Substitutions in a minibinder against a Bacillota MmcQ/YjbR family protein

The target is an MmcQ/YjbR family DNA-binding protein from Bacillota.

Target sequence: MTFQETISAYIQERYQITPDFPFKKHPDYLVFRHPRNAKWFALIMPLDAQLLGATENKQLTILTVKLAPELIALLKNQPGYFPAYHMNKEHWLSLSEEIPLSQVFSFIDESYQRSY

Starting binder sequence: DSRVERYRRKIDELLELERRLGQDPDAIEDELSFLLSLIKSPSSFISDKEVDEFLFNVRRRILRSQ

Predicted structure:
Amino acid sequence: MTFQETISAYIQERYQITPDFPFKKHPDYLVFRHPRNAKWFALIMPLDAQLLGATENKQLTILTVKLAPELIALLKNQPGYFPAYHMNKEHWLSLSEEIPLSQVFSFIDESYQRSY
Amino acid sequence: DSRVERYRRKIDELLELERRLGQDPDAIEDELSFLLSLIKSPSSFISDKEVDEFLFNVRRRILRSQ
Repeated sequence: MTFQETISAYIQERYQITPDFPFKKHPDYLVFRHPRNAKWFALIMPLDAQLLGATENKQLTILTVKLAPELIALLKNQPGYFPAYHMNKEHWLSLSEEIPLSQVFSFIDESYQRSY
Repeated sequence: DSRVERYRRKIDELLELERRLGQDPDAIEDELSFLLSLIKSPSSFISDKEVDEFLFNVRRRILRSQ
């Protein structure tokens, strides 16, 4: 399964949430909304690596989640993490599929709880 | 530039509407910030039709919450 499919399956199994596609020209931009308040808690986007500051000319699948600012400060300088794409960089962090899935799922859970 | 300012004003109006109705100010802020960032981005394209539809749907959610 792709990174996107793996994350979507986790969110469906754990929270019974299917993604929204709010951008018709970007049907591969997935947004997950908290059912209580419709707030975004996870975004999945295929992005050109150059938009994330990388020098490679390739596409990455990026998960963007809401985390504690102090955790973001620790992670943002580590491999596979990036300043949030188009989201508030103090409260959101972007990460790639090189991040171990156990950590990815933990961050999704934190983002869900913080969007409560 | 005038396109960005036009949509910034519309977004500010929605945020003010949310505040005046006593709703959680964070409920729509993240998605509106994302939208404005896309509008400003030279590498992204989002048509006026898509932006207008997005803002219409946000407005409907604000009004349904009262």

All structures here are predictions, and each verdict on whether binding rises, falls or holds steady comes from computation rather than measurement.

1. What happens with F45V, which puts a small branched side chain in a binder loop? Result: The substitution is predicted to be tolerated, and the starting design remains the parent. Phe45 only grazes the target's His26, and Val45 has similarly faint contact with His26 and Lys25. The aromatic ring appears to contribute little here, so shrinking it costs little.

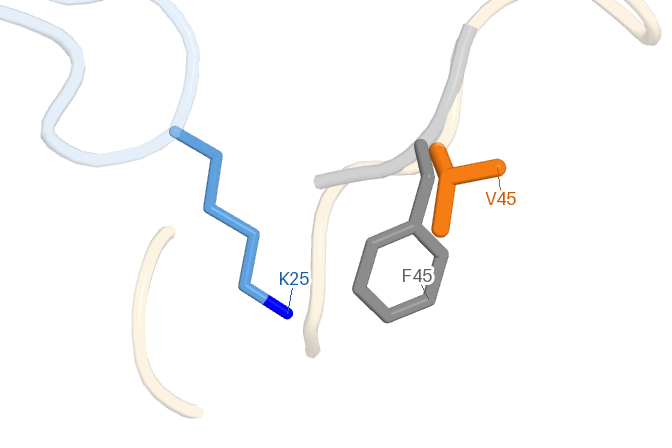
F45V beside target Lys25, with the old side chain gray, the new one orange and the target's residues blue. In every panel, a dashed line is a polar contact in that particular model; some don't hold up in repeat predictions, and the text doesn't count them.

2. How does the same exchange fare in the binder's third helix, as F54V? Result: By the score, this variant is far inferior, and it is discarded. Phe54 lies against the target's Pro22, Phe23 and Trp40, whereas Val54 reaches only Phe23. A broad ring suits this nonpolar, aromatic surface, and valine is probably too small to fill the space. Valine also favors helices less, which may add to the cost.

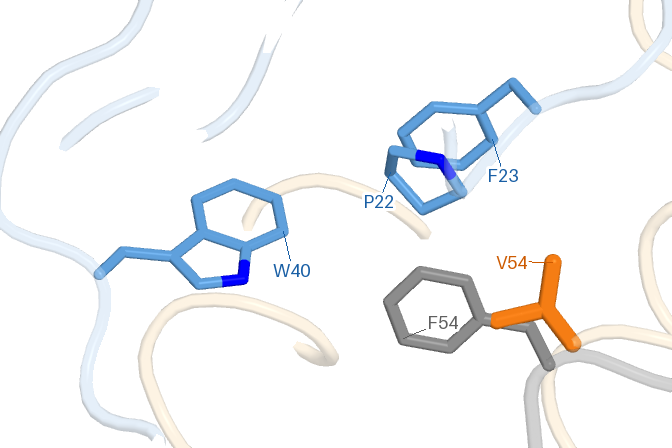
F54V with target Pro22, Phe23 and Trp40.

3. What follows from D26E, which lengthens an acidic side chain in the binder's second helix? Result: The score is essentially unchanged, so the parent stays. Asp26 hardly meets the target's Lys39, while Glu26, one methylene longer, forms a salt bridge with it. The new pair brings no evident gain, perhaps because water competes for both charges and two flexible side chains must be held still.

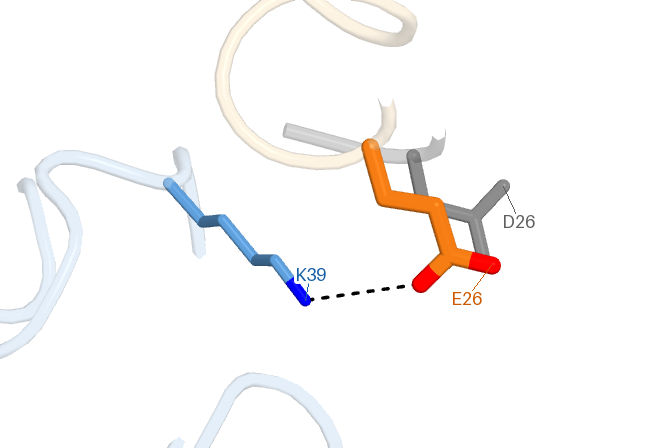
D26E with target Lys39.

4. How does the binder loop respond to a polar amide, F45N? Result: This substitution is predicted to be neutral and is not kept. In place of the ring's faint contact with target His26, Asn45 makes a hydrogen bond involving backbone with target Lys25. As with valine, removing the ring makes little difference, which suggests that this position carries little of the interface.

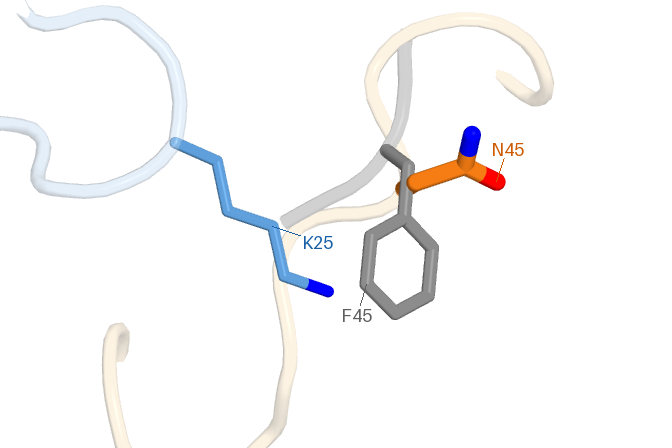
F45N with target Lys25.

5. What does a charge reversal in the binder's third helix, E50R, do? Result: It is predicted to be severely damaging, and the parent is retained. Glu50 hydrogen-bonds to the backbone of target Lys25, in a loop that also holds Lys24. The arginine variant cannot be placed on the target with confidence, so its contacts are unknown. Plausibly, it both loses a hydrogen-bond acceptor and brings positive charge up to two lysines.

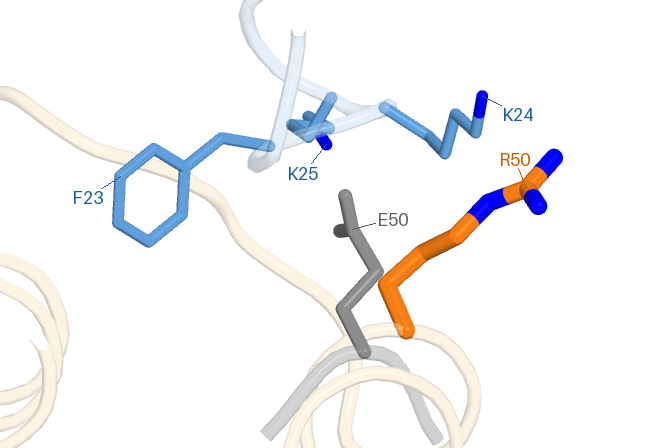
E50R with target Phe23, Lys24 and Lys25.

6. What comes of E31Q, which turns an acid in the binder's second helix into its amide? Result: The variant scores far below the parent and is dropped. Glu31 forms a salt bridge with the target's Arg33 and rests against Trp40; with Gln31, the prediction yields no reliable bound arrangement. Since glutamine has nearly the same size and shape, the missing negative charge is the likely cause.

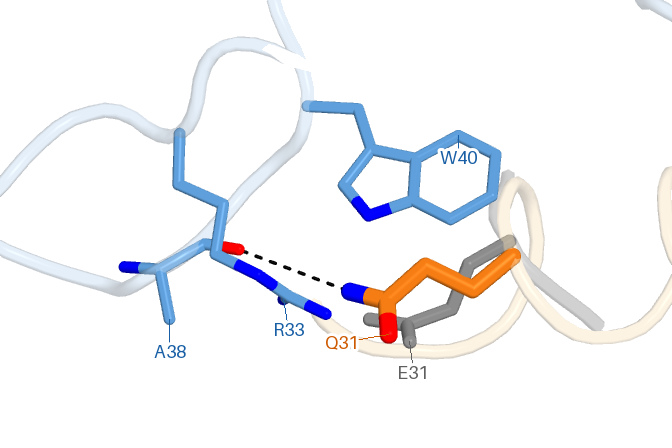
E31Q with target Arg33, Ala38 and Trp40.

7. And what of a short hydroxyl side chain at that binder position, E31S? Result: Serine is also predicted to be highly damaging, leaving the parent in place. Again the binder's position on the target is uncertain. Serine has neither the charge to pair with target Arg33 nor the length of glutamate to lie along Trp40. Both substitutions remove the carboxylate, which seems to be the feature that matters most.

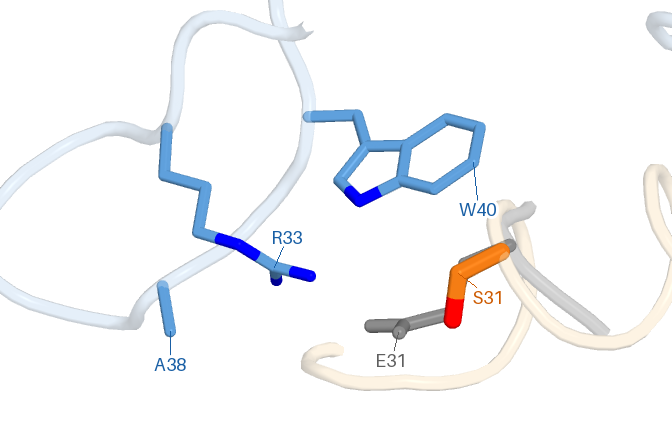
E31S with target Arg33, Ala38 and Trp40.

8. How does the binder's second helix take an aromatic ring in place of an acid, D30F? Result: This variant is markedly inferior by the score and is set aside. Asp30 makes a salt bridge with the target's Lys66, hydrogen-bonds to Trp92, and nestles against both Met87 and Trp92. Those neighbors might seem to suit phenylalanine, but no dependable complex emerges. The ring can make neither polar interaction, and it may be too bulky for the site.

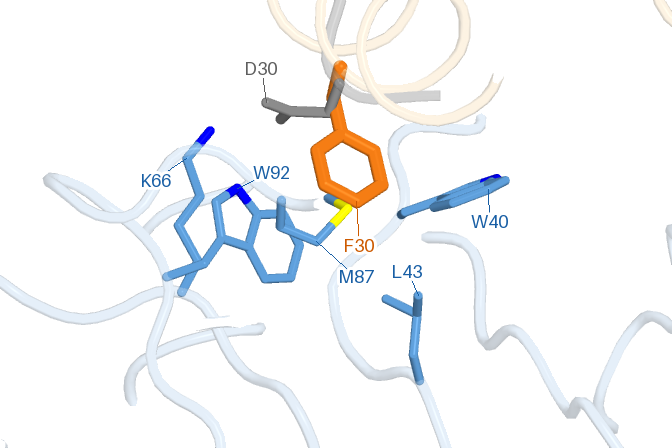
D30F, laid onto the parent's pose, with target Trp40, Leu43, Lys66, Met87 and Trp92.

9. What is the effect of L38M, an exchange of nonpolar side chains in the binder's second helix? Result: The substitution is predicted to be advantageous, and this variant becomes the parent. Leu38 and Met38 both sit against the target's Phe23 and His86, so the identity of the partners does not explain the gain. Methionine is unbranched and flexible, and its polarizable sulfur interacts well with aromatic rings, so it may fit the same surface more closely.

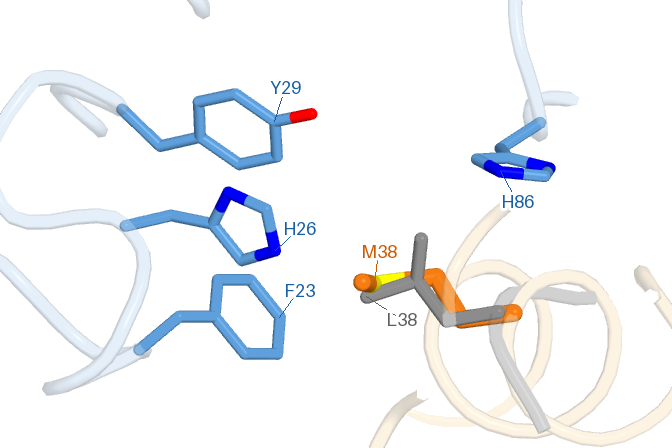
L38M with target Phe23, His26, Tyr29 and His86.

10. With Met38 in place, how does a negative charge in the binder loop, F45E, fare? Result: It scores about level with the parent and is not carried forward. Phe45 has no consistent target contact in this parent, and Glu45 merely brushes target Lys25. An acid near a lysine apparently achieves little unless the two are positioned to pair.

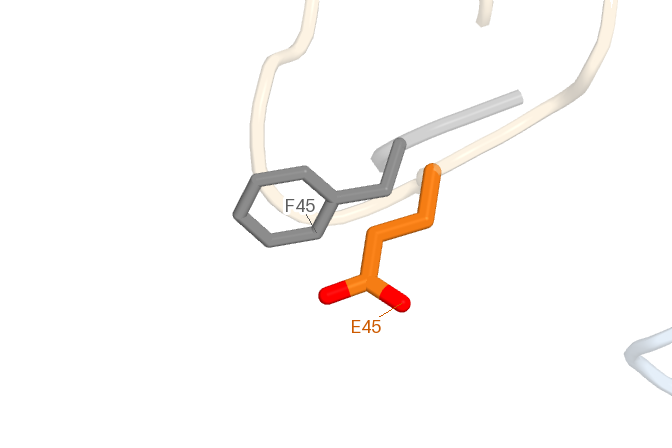
F45E, with no target residue close enough to be drawn.

11. What happens when a hydroxyl is added to a ring in the binder's third helix, F54Y? Result: Tyrosine is predicted to be tolerated, though the parent keeps Phe54. Tyr54 retains contact with target Phe23 but gives up Pro22 and Trp40. Elsewhere, binder Phe34 gains contact with target Tyr29, binder Met38 leaves target His86, and binder Glu50 trades packing on target Lys25 for a hydrogen bond to the Lys24 backbone. Val54 also touched only Phe23 and fared much worse, so the two lost contacts cannot alone explain that drop. A large aromatic side chain may be what counts, with the interface shifting to accommodate the hydroxyl.

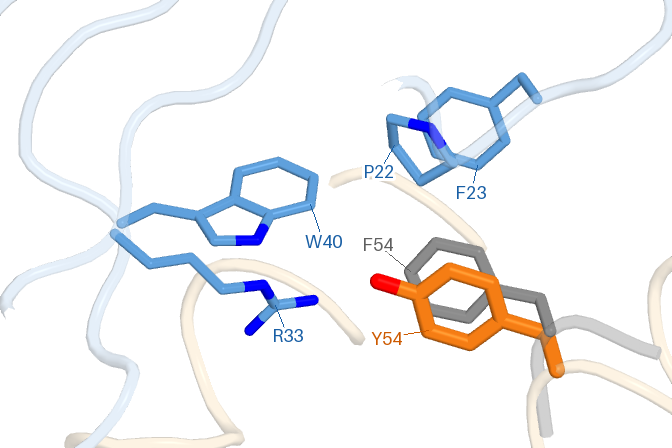
F54Y with target Pro22, Phe23, Arg33 and Trp40.

12. How does E31Q, in the binder's second helix, behave in the parent that carries Met38? Result: Once more the variant is far inferior by the score, and Glu31 stays. This time the contacts can be read: Gln31 still rests against target Trp40, but its link to Arg33 is a hydrogen bond instead of a salt bridge. With the packing preserved, the comparison strengthens the inference that this site needs a negative charge.

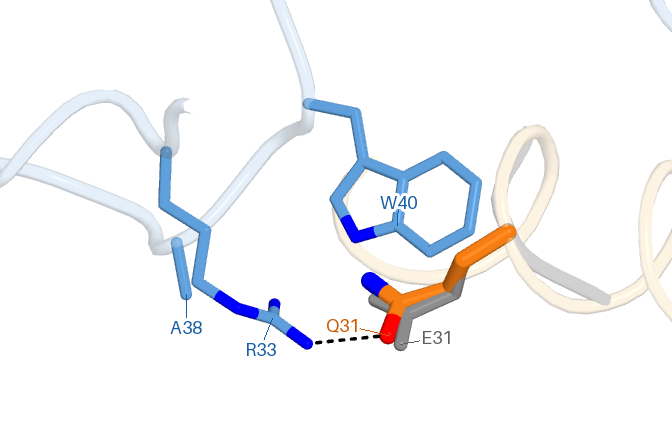
E31Q in the Met38 parent, with target Arg33, Ala38 and Trp40.

13. What does R61P do in the binder's third helix? Result: The prediction is that it is strongly damaging, so it is rejected. Arg61 lies near the target's Arg33, a pairing of like charges, and Pro61 makes no lasting contact with the target. Removing that repulsion might be expected to help, but proline lacks a backbone NH and tends to break helices. Distortion of the helix is a plausible cause, so this variant does not show whether arginine itself is needed.

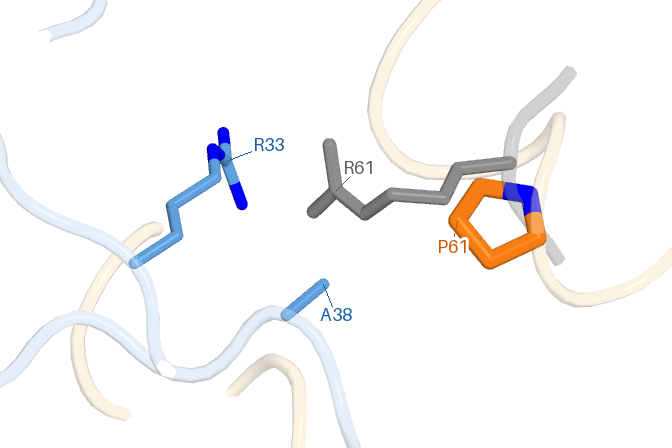
R61P with target Arg33 and Ala38.

14. What follows from A27N, which places an amide in the binder's second helix? Result: This variant is superior by the score and becomes the parent, now carrying both Asn27 and Met38. Ala27 lightly touches the target's Asn37 and Lys39, and Asn27 adds only a similarly light touch on Ala38. Meanwhile, binder Asp24 loses its salt bridge with target Lys39, and binder Asp30 loses its hydrogen bond to target Trp92. An amide is a reasonable neighbor for this largely polar loop, but the contacts do not account for the improvement.

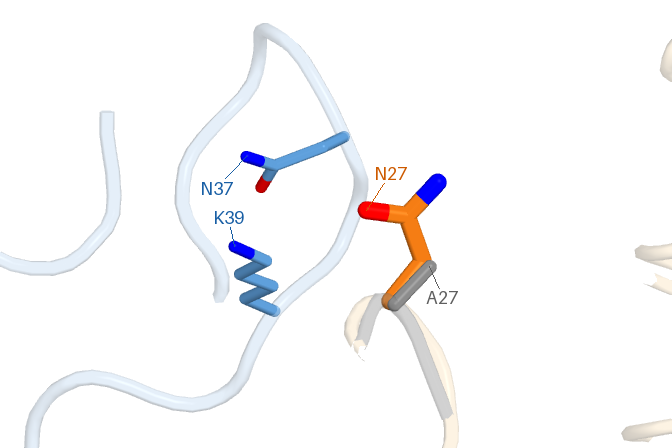
A27N with target Asn37 and Lys39.

15. How does the loop substitution F45E fare in the binder that carries Asn27 and Met38? Result: It is again predicted to make no appreciable difference, and the parent stands. Phe45 skims target Lys25 here, while Glu45 has no persistent partner on the target. Nonpolar, polar and acidic replacements have all scored alike, as expected of a residue at the edge of the interface.

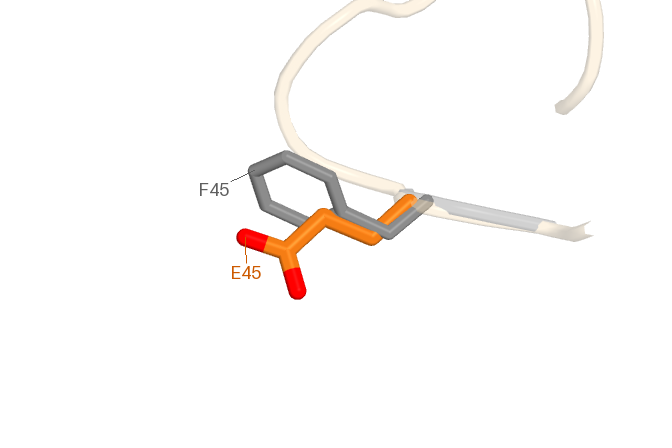
F45E in the Asn27 and Met38 parent, with no target residue close enough to be drawn.

16. What is the effect of D30Q, which puts a longer, neutral amide in the binder's second helix? Result: The substitution is predicted to be damaging, though less so than phenylalanine was, and it is not adopted. Asp30 pairs with the target's Lys66 and sits against Met87 and Trp92. Gln30 keeps the Trp92 contact and hydrogen-bonds to Lys66 and the Trp40 backbone, but loses Met87 and the salt bridge. Those hydrogen bonds may soften the loss, yet both variants here suggest that a compact acid fits best.

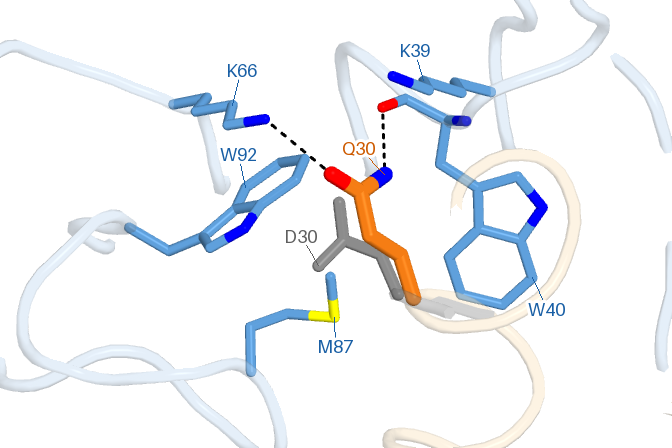
D30Q with target Lys39, Trp40, Lys66, Met87 and Trp92.

The best design carries A27N and L38M. It is far superior to the starting design by the score, and its interface is predicted with confidence.

Final binder sequence: DSRVERYRRKIDELLELERRLGQDPDNIEDELSFLLSMIKSPSSFISDKEVDEFLFNVRRRILRSQ

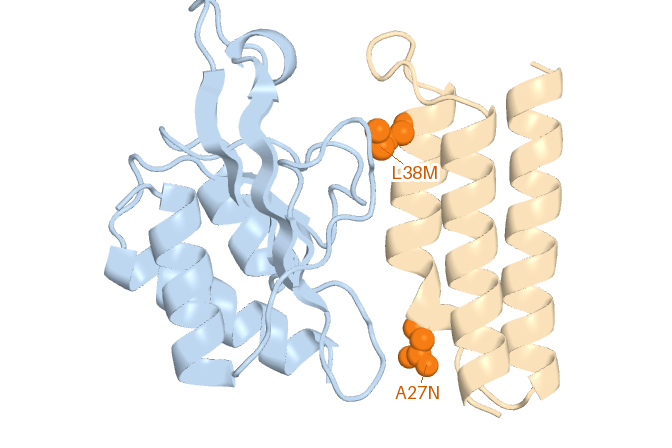
The final complex, with the target pale blue, the binder pale orange and the side chains that differ from the start as orange spheres.

What does this target want from a binder? The predictions favor acids facing its basic residues: binder Asp30 at target Lys66, and binder Glu31 at target Arg33, where it also rests on Trp40. They also favor binder Glu50 over arginine beside target Lys25. For the target's nonpolar surface, they favor a large aromatic residue at binder position 54, either Phe or Tyr, and Met over Leu at position 38, against target Phe23 and His86. Asn is preferred to Ala at binder position 27, for reasons that remain unclear.

Other binder residues contribute in the model but were never varied. Phe34 lies against target Phe23, Trp40, Leu43, Met45, His86 and Met87. Ser37 hydrogen-bonds to target His86, Ile46 meets target Phe23, and Glu53 forms a salt bridge with target Lys24.

In the binder, position 45 accepts varied side chains, and position 26 takes either acid. The predictions argue against neutral replacements at positions 30 and 31, a positive charge at 50, a small side chain at 54, and proline within the helix at 61.